Researcher: The target is a helix-turn-helix domain-containing protein from Nocardia, possibly just one domain of it. Its sequence is: MERRARLRSRTALRDVMQARQMSVRTLAHRAGCGKSMIGLLRSGARTSCSADLAVRITTALSMPADDVFILDPEGAEALTRR

The starting binder is a nanobody, numbered sequentially along the chain: QVQLQESGGGLVQAGGSLRLSCAASGNIYSIDEMGWYRQAPGKERELVAGIFDDGDTFYADSVKGRFTISRDNAKNTVYLQMNSLKPEDTAVYYCAVDASTRRNPSYYYQYWGQGTQVTVSS

Modelled complex:
């Protein structure tokens, strides 16, 4: 069962990455995901991801997940997944 | 200090092609991601395409199959080949690059160009 997360805004990840001078490559490496996924999330072209990835991203940024993402309630993801 | 200069915009009929270029200059030690974004009147700026220093690419769904991003690392230049253009592609196109201005750094900053107008007439 995959819990989902959504960006709080289309610019949320971009603004944090810019403030921390974090590159897409470095964040992808630290979060253990593909560069394309980080690039799409930073741009706002993609606004959702797994909750697990959202936690890994914000951990790599030293941020609480709730400051960047809205996490879906546990157990609801399978019924609303898009 | 990093400066980006876009070129290649213009007016073209639907179905036509354009090629955009963007050269990065200034105090650059390295460039990671380069990309193209666009903003139509009354809309938010949106991703078009991105390319990494190793050649990996990603595209917005609306341009897949029609646009191709490429880069020349020796010239610090990114290109966007735009084919099968539609009126909906009309926008100001901006390039953006993640660049470091320091030797051996892990820190990159995203720099933006001033934009170039692309107008696709029906």
């Amino acid at each position: 069962m995959e819990r989902r997360a959504r960006l709080r805004s289309r610019t949320a990840l971009r603004d944090v990455m810019q403030a921390r001078q974090m590159s897409v490559r470095t964040l992808a490496h630290r979060a253990g995901c593909g560069k394309s996924m980080i690039g799409l999330l930073r741009s706002g072209a993609r606004t959702s991801c797994s909750a697990d990835l959202a936690v890994r991203i914000t951990t790599a940024l030293s941020m609480p997940a709730d400051d960047v993402f809205i996490l879906d309630p546990e157990g609801a993801e399978a019924l609303t997944r898009r | 200090q990093v400066q980006l200069q876009e070129s290649g915009g213009g007016l073209v009929q639907a179905g036509g092609s354009l090629r955009l270029s963007c050269a990065a200059s200034g105090n650059i030690y390295s460039i990671d991601e380069m990309g193209w974004y666009r903003q139509a009147p009354g809309k938010e700026r949106e991703l078009v395409a991105g390319i990494f220093d190793d050649g990996d690419t990603f595209y917005a769904d609306s341009v897949k199959g029609r646009f191709t991003i490429s880069r020349d690392n020796a010239k610090n230049t990114v290109y966007l080949q735009m084919n099968s253009l539609k009126p909906e592609d009309t926008a100001v196109y901006y390039c953006a690059v993640d660049a470091s201005t320091r030797r051996n750094p892990s820190y990159y900053y995203q720099y933006w160009g001033q934009g170039t107008q692309v107008t696709v007439s029906s």

Where does it sit?

Modeller: On a largely helical surface. Binder Glu33 and Asp98 form salt bridges with target Arg42, and binder Asp54 and Asp56 with target Lys35. CDR2 aromatics pack nearby, framework residues cover target Ser43 and Ala45, and CDR3 runs past target Gln18, Gln21 and Ser23. All structures and binding effects here are computed, and however plausible, none is measured.

Researcher: Suppose the binder has tryptophan in place of Phe52 and serine in place of Asp98. Does it bind more poorly?

Modeller: Yes, far more poorly in the prediction, with no reliable pose. Phe52 in CDR2 packs against target Val24 and Lys35, where tryptophan may be too bulky. Serine in CDR3 cannot replace the salt bridge to target Arg42. Either could be responsible.

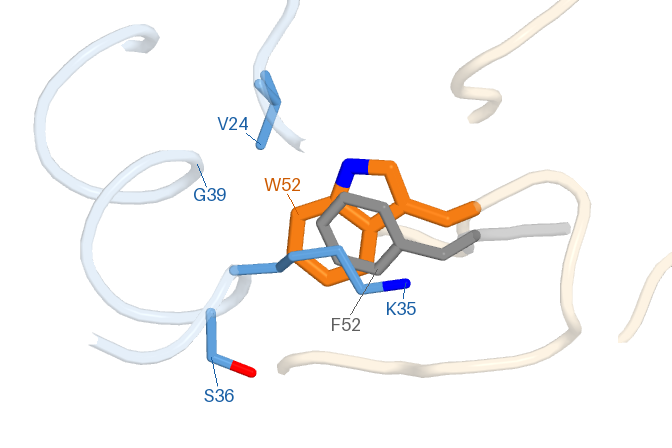
Tryptophan in place of Phe52 near target Val24 and Lys35, with old side chains gray, new ones orange and target residues blue. Each close-up shows one of several predicted models, with close polar atoms joined by dashes; only those that persist from model to model count as bonds in the text.

Researcher: Do aspartate in place of Glu33 and leucine in place of Phe58 weaken or strengthen the association?

Modeller: They are predicted to weaken it, and the pose changes. Residue 33 in CDR1 leaves target Arg42 for Lys35 and His29. Residue 58 in CDR2 leaves target Ser36, Gly39 and Leu40 for Thr26. Similar chemistry evidently need not preserve the fit.

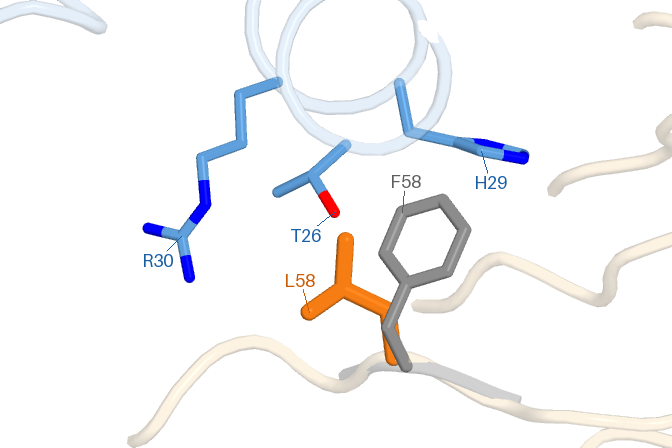
Leucine in place of Phe58 near target Thr26, His29 and Arg30, with the old binder laid onto the new pose.

Researcher: With asparagine in place of Asp54 and phenylalanine in place of Tyr109, does it hold on more tightly?

Modeller: Seemingly not; its predicted grip loosens greatly and its placement becomes uncertain. Asparagine removes a CDR2 charge paired with target Lys35. Phenylalanine removes the hydroxyl from a CDR3 ring lying against target Gln18. The charge seems the likelier loss, but it isn't isolated.

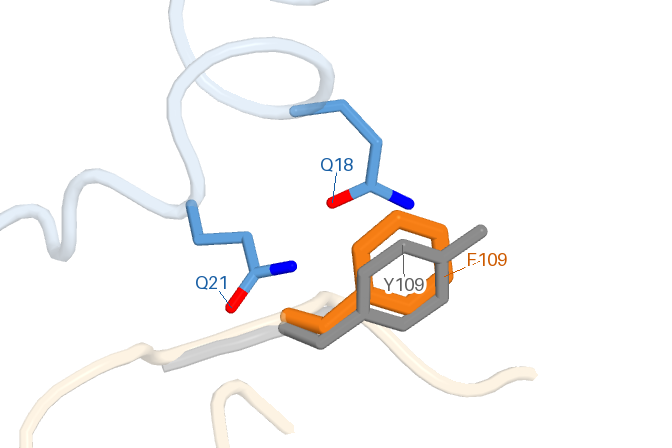
Phenylalanine in place of Tyr109, laid onto the earlier pose beside target Gln18 and Gln21.

Researcher: Is a design with glutamine in place of Asp32 and asparagine in place of Phe52 a weaker or stronger partner?

Modeller: Much weaker, the prediction suggests, and no dependable pose emerges. Asp32 in CDR1 hydrogen-bonds to the backbone of target Arg25, which neutral glutamine may do less well. Asparagine also offers little of the ring's nonpolar surface to target Val24.

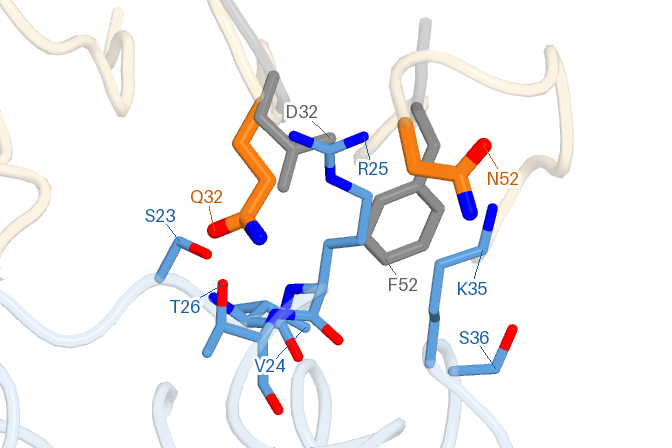
Glutamine in place of Asp32 and asparagine in place of Phe52, laid onto the earlier pose near target Val24, Arg25 and Lys35.

Researcher: Do glutamate in place of Asp53, isoleucine in place of Phe58 and leucine in place of Tyr109 give better affinity than the start?

Modeller: Yes, better predicted affinity, so this becomes the working design. Asp53 in CDR2 has no lasting target contact, whereas the longer glutamate forms a salt bridge with target Arg25. Ile58 still covers target Ser36, Gly39 and Leu40, and Leu109 packs against target Gln21 instead of Gln18. The new bridge plausibly helps, though the three share the credit.

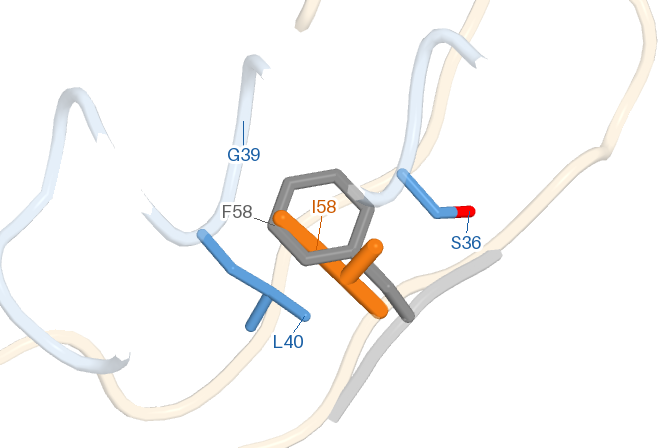
Isoleucine in place of Phe58 beside target Ser36, Gly39 and Leu40.

Researcher: Would glutamate in place of Asp98 and phenylalanine in place of Tyr108 make a better or worse binder?

Modeller: A far worse one, as modelled, without a convincing pose. Glutamate keeps the charge facing target Arg42 but may reach too far. Phenylalanine lacks the hydroxyl with which Tyr108 in CDR3 now hydrogen-bonds to target Arg25.

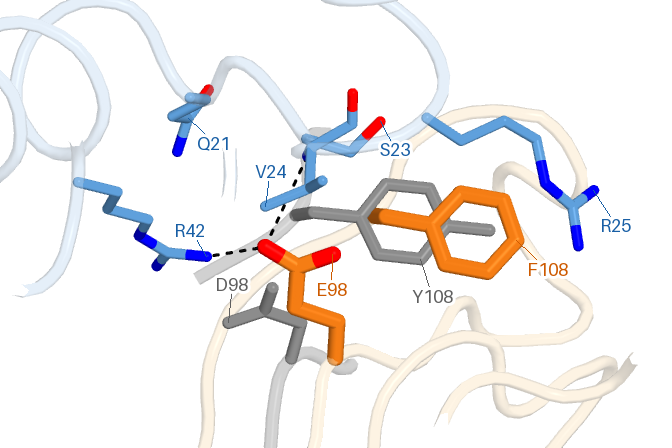
Glutamate in place of Asp98 and phenylalanine in place of Tyr108, near target Arg42, Arg25 and Gln21.

Researcher: Suppose we pair glycine in place of Tyr107 with phenylalanine in place of Tyr108. Is binding poorer?

Modeller: No, it is predicted to improve, and both join the working design. Gly107 only grazes target Gln21, where the tyrosine packed, but binder Asn104 gains a hydrogen bond to that glutamine. Phe108 loses the bond to target Arg25, yet keeps its backbone pairing with target Gln21 and its packing against Ser23. The hydroxyl thus looks dispensable, which casts suspicion on Glu98 in the previous design.

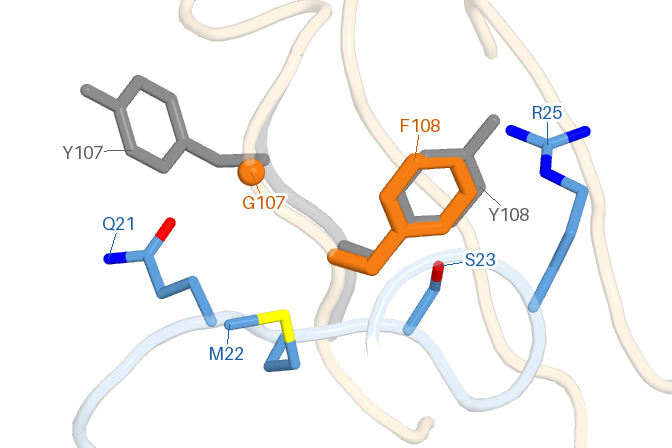
Glycine in place of Tyr107 and phenylalanine in place of Tyr108, beside target Gln21, Ser23 and Arg25.

Researcher: Do leucine in place of Phe52 and tyrosine in place of Leu109 weaken or strengthen the association?

Modeller: They weaken it sharply in the model, leaving the pose unresolved. Leu109 now touches both target Gln18 and Gln21, but tyrosine there was compatible with the starting pose. That points tentatively to Leu52, which may not match the flat ring's fit against target Val24 and Lys35.

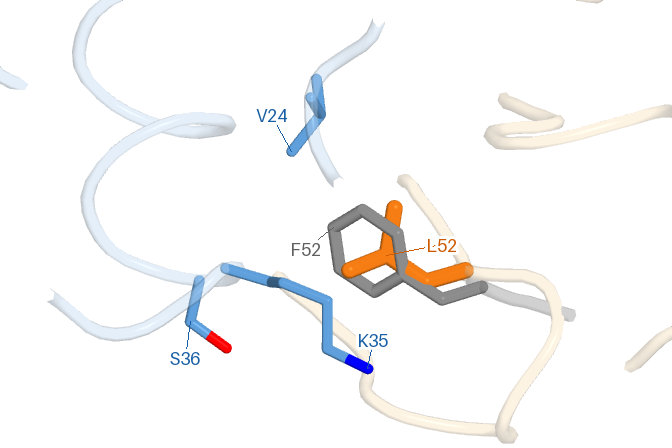
Leucine in place of Phe52 near target Val24, Lys35 and Ser36.

Researcher: With aspartate in place of Glu33 and phenylalanine in place of Asp54, is the hold tighter?

Modeller: Seemingly not; the computed grip is far looser, with no trustworthy pose. Both mutations disturb salt bridges, shortening the acid that reaches target Arg42 and removing one that meets target Lys35.

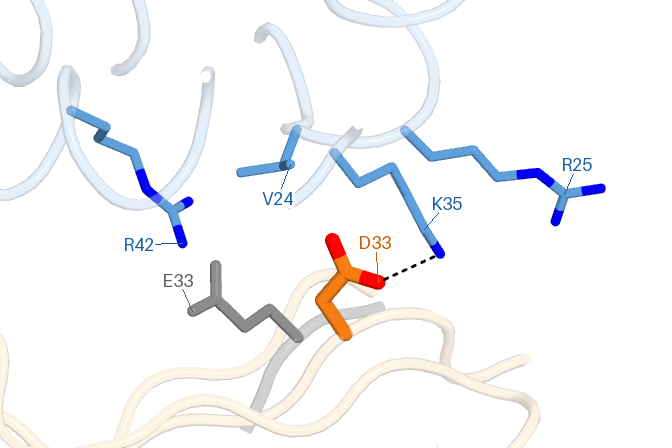
Aspartate in place of Glu33 near target Arg25, Lys35 and Arg42.

Researcher: Is the design a weaker or stronger partner with tyrosine in place of both Gly107 and Phe108, and lysine in place of Leu109?

Modeller: Weaker, it appears from the prediction. Tyr107 packs against target Gln21 again and Tyr108 keeps the backbone pairing, but Lys109 finds no stable contact. Binder Asn104 and Gln110 lose their hydrogen bonds to target Gln21 and Gln18, and binder Glu44 loses a salt bridge to target Arg10. Binder Asp32 gains packing against target Arg25, apparently too little compensation.

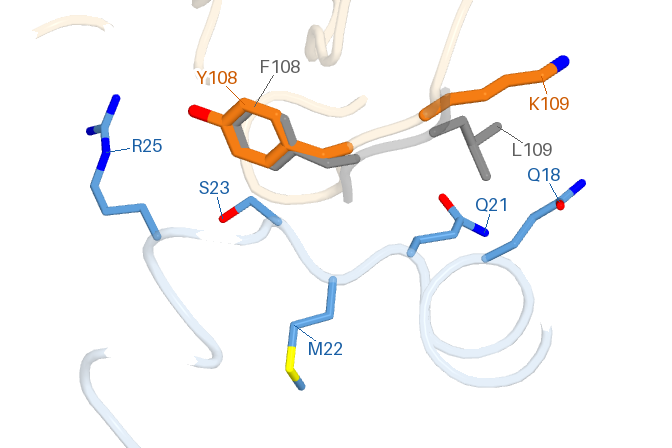
Tyrosine in place of Phe108 and lysine in place of Leu109, near target Gln18, Gln21 and Ser23.

Researcher: Do arginine in place of Ile58 and valine in place of Phe108 give better affinity than the working design has?

Modeller: No, much poorer predicted affinity. Arg58 hydrogen-bonds to the backbone of target Gly39, but gives up packing on Ser36 and Leu40 and brings positive charge close to target Arg42, probably causing repulsion. Val108 keeps the ring's contacts, while binder Asp32 loses its bond to the backbone of target Arg25.

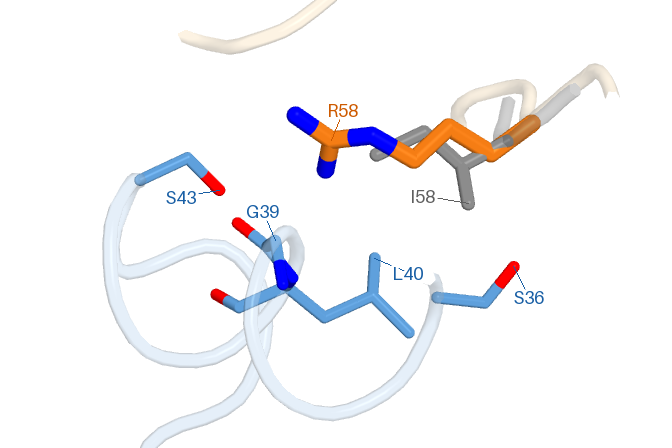
Arginine in place of Ile58 beside target Ser36, Gly39, Leu40 and Ser43.

Researcher: Would valine in place of Ile58 and isoleucine in place of Leu109 make a better or worse binder?

Modeller: A much worse one, by the prediction. The smaller Val58 retains only target Leu40, and Ile109 only target Gln21. Binder Gln110 loses its backbone hydrogen bond to target Gln18, although binder Asp56 gains packing against target Lys35. Size and branching seem to matter as well as hydrophobicity.

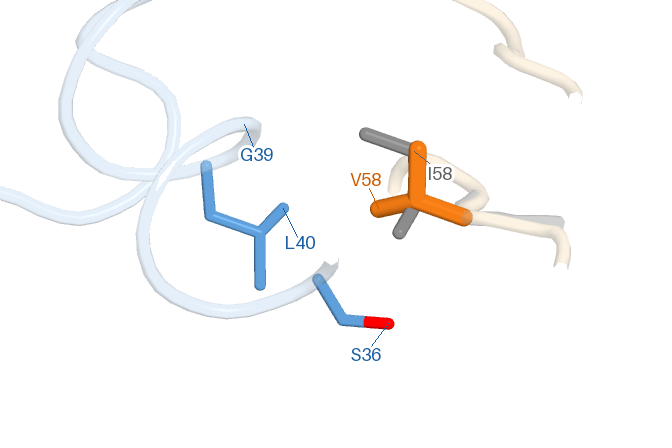
Valine in place of Ile58 beside target Ser36, Gly39 and Leu40.

Researcher: Suppose we have aspartate in place of Glu33 and methionine in place of Phe108. Is binding poorer?

Modeller: Yes, it is expected to be far poorer, and no clear pose appears. Flexible methionine replaces the ring against target Ser23. Aspartate at 33 has accompanied a decline each time, suggesting that reaching target Arg42 takes glutamate's length, though it never appears alone.

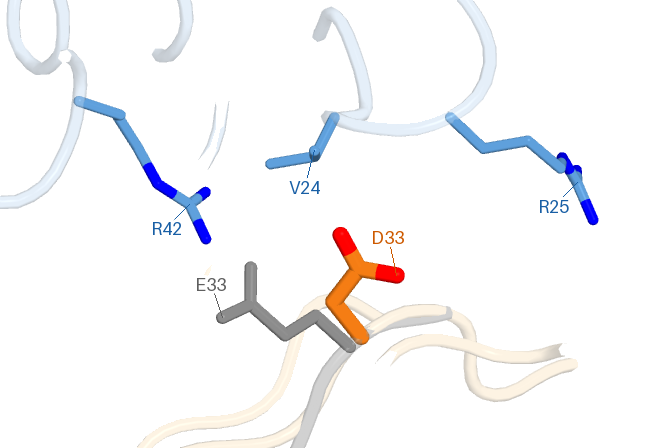
Aspartate in place of Glu33, laid onto the earlier pose near target Val24, Arg25 and Arg42.

Researcher: Do glutamine in place of Glu53 and arginine in place of Ile58 weaken or strengthen the association?

Modeller: The modelled association weakens greatly, with no settled pose. Glutamine cannot form the salt bridge to target Arg25, and arginine replaces nonpolar packing with a positive charge. Both shifts probably suit this basic surface poorly.

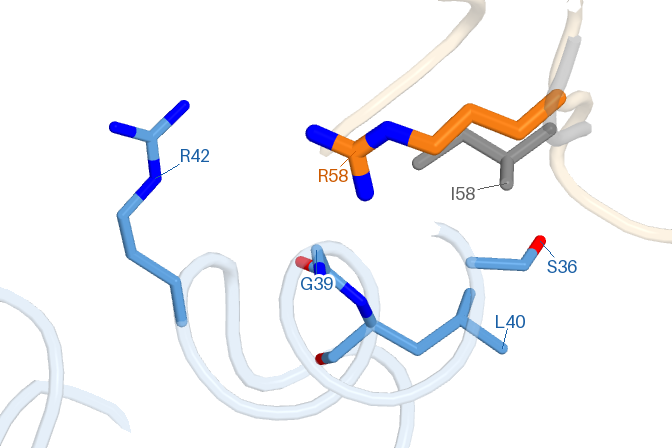
Arginine in place of Ile58 near target Ser36, Gly39, Leu40 and Arg42.

Researcher: With glutamine in place of Asn104 and leucine in place of Phe108, does it hold on more tightly?

Modeller: Seemingly not; the predicted hold is much looser. Both CDR3 positions lose their hydrogen bonds to target Gln21, although Leu108 still packs against target Ser23. Binder Leu109 and Gln110 lose their contacts with target Gln18, and binder Asp32 its bond to target Arg25. The loop's contacts appear interdependent.

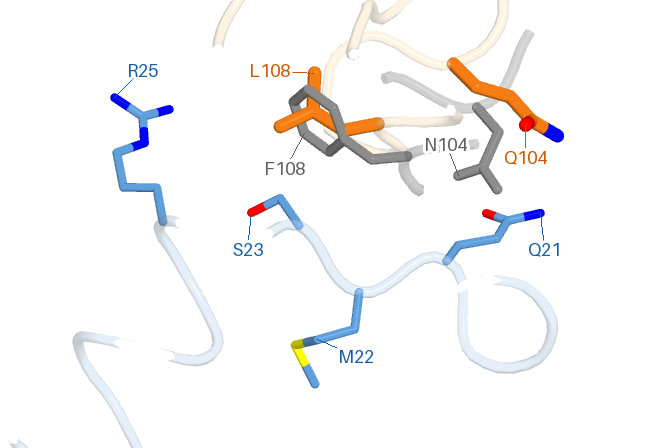
Glutamine in place of Asn104 and leucine in place of Phe108, beside target Gln21 and Ser23.

Researcher: Is a design with glutamate in place of Asp32 and isoleucine in place of Phe108 a weaker or stronger partner?

Modeller: Weaker, according to the prediction. Glu32 trades the bond to target Arg25's backbone for a salt bridge and packing with that arginine, and hydrogen-bonds to target Ser23. Ile108 keeps the ring's contacts. These contacts don't readily explain the decline.

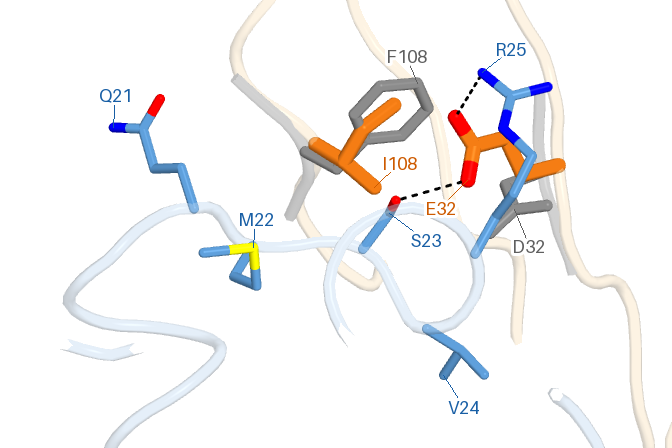
Glutamate in place of Asp32 and isoleucine in place of Phe108, near target Gln21, Ser23 and Arg25.

Researcher: Do glycine in place of Asp56 and threonine in place of Gln110 give better affinity than the working design has?

Modeller: Yes, better computed affinity, and both are carried forward. Thr110 in CDR3 keeps the backbone bond to target Gln18 and adds a hydrogen bond to target Arg14. Framework Tyr37 also bonds to that arginine, and binder Phe52 gains packing against target Ser36. Gly56 in CDR2 gives up a salt bridge to target Lys35, perhaps affordable because binder Asp54 still supplies one.

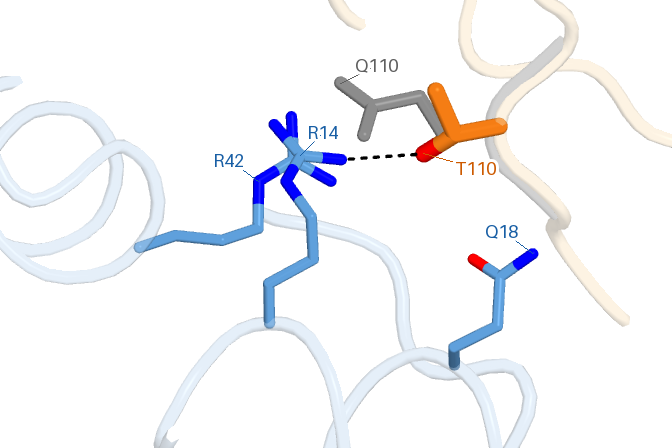
Threonine in place of Gln110 near target Arg14, Gln18 and Arg42.

Researcher: Would leucine in place of Ile58, histidine in place of Tyr59 and serine in place of Phe108 make a better or worse binder?

Modeller: A far worse one, as predicted, with no credible pose. Leucine alters the shape presented to target Ser36, Gly39 and Leu40, and serine removes most of the bulk against target Ser23. Tyr59 in CDR2 only brushes target Leu40, so histidine's part is unclear.

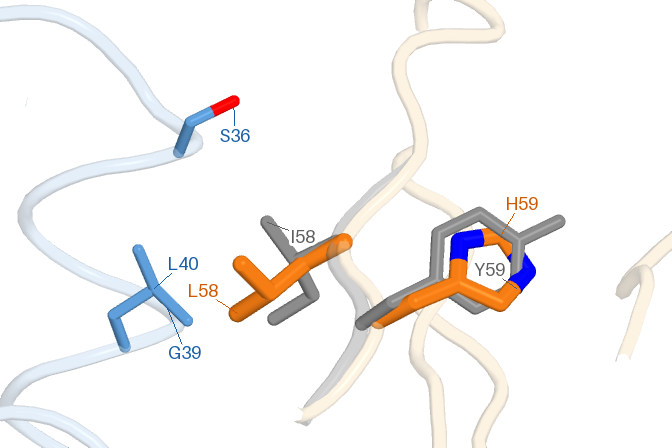
Leucine in place of Ile58 and histidine in place of Tyr59, laid onto the earlier pose near target Ser36, Gly39 and Leu40.

Researcher: Which design is best overall?

Modeller: The one carrying Glu53, Gly56, Ile58, Gly107, Phe108, Leu109 and Thr110. It has a confidently modelled interface and is predicted to bind far better than the start: QVQLQESGGGLVQAGGSLRLSCAASGNIYSIDEMGWYRQAPGKERELVAGIFEDGGTIYADSVKGRFTISRDNAKNTVYLQMNSLKPEDTAVYYCAVDASTRRNPSGFLTYWGQGTQVTVSS

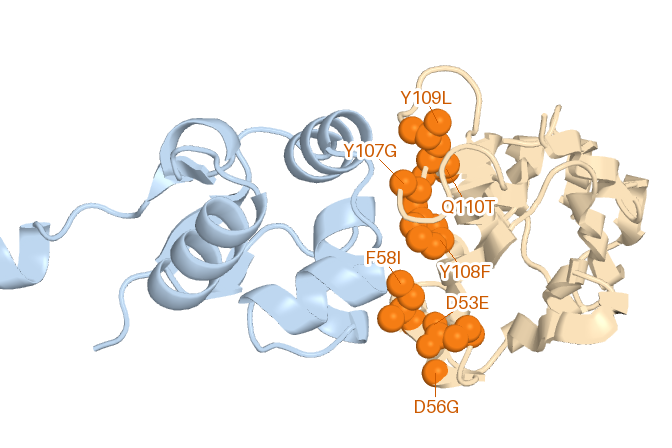
The final complex, with the target pale blue, the binder pale orange and side chains that differ from the start as orange spheres.

Researcher: What does this target want from a binder?

Modeller: The predictions favor acids of suitable length facing its basic residues: binder Glu33 and Asp98 for target Arg42, Asp32 and Glu53 for target Arg25, and Glu53 and Asp54 for target Lys35. They favor binder Phe52 against target Val24 and Ile58 across target Ser36, Gly39 and Leu40, with framework Tyr37 and Leu47 covering target Ser43.

In CDR3, they favor Asn104 and the Phe108 backbone bonding to target Gln21, Leu109 packing against target Gln18 and Gln21, and Thr110 reaching target Arg14. Binder positions 56 and 107 can be glycine.

They disfavor positive charge at binder positions 58 and 109, neutralizing or resizing the retained acids, and replacing the rings at 52 and 108 with nonaromatic side chains, or Phe52 with tryptophan. Since every design combines mutations, each preference remains an inference.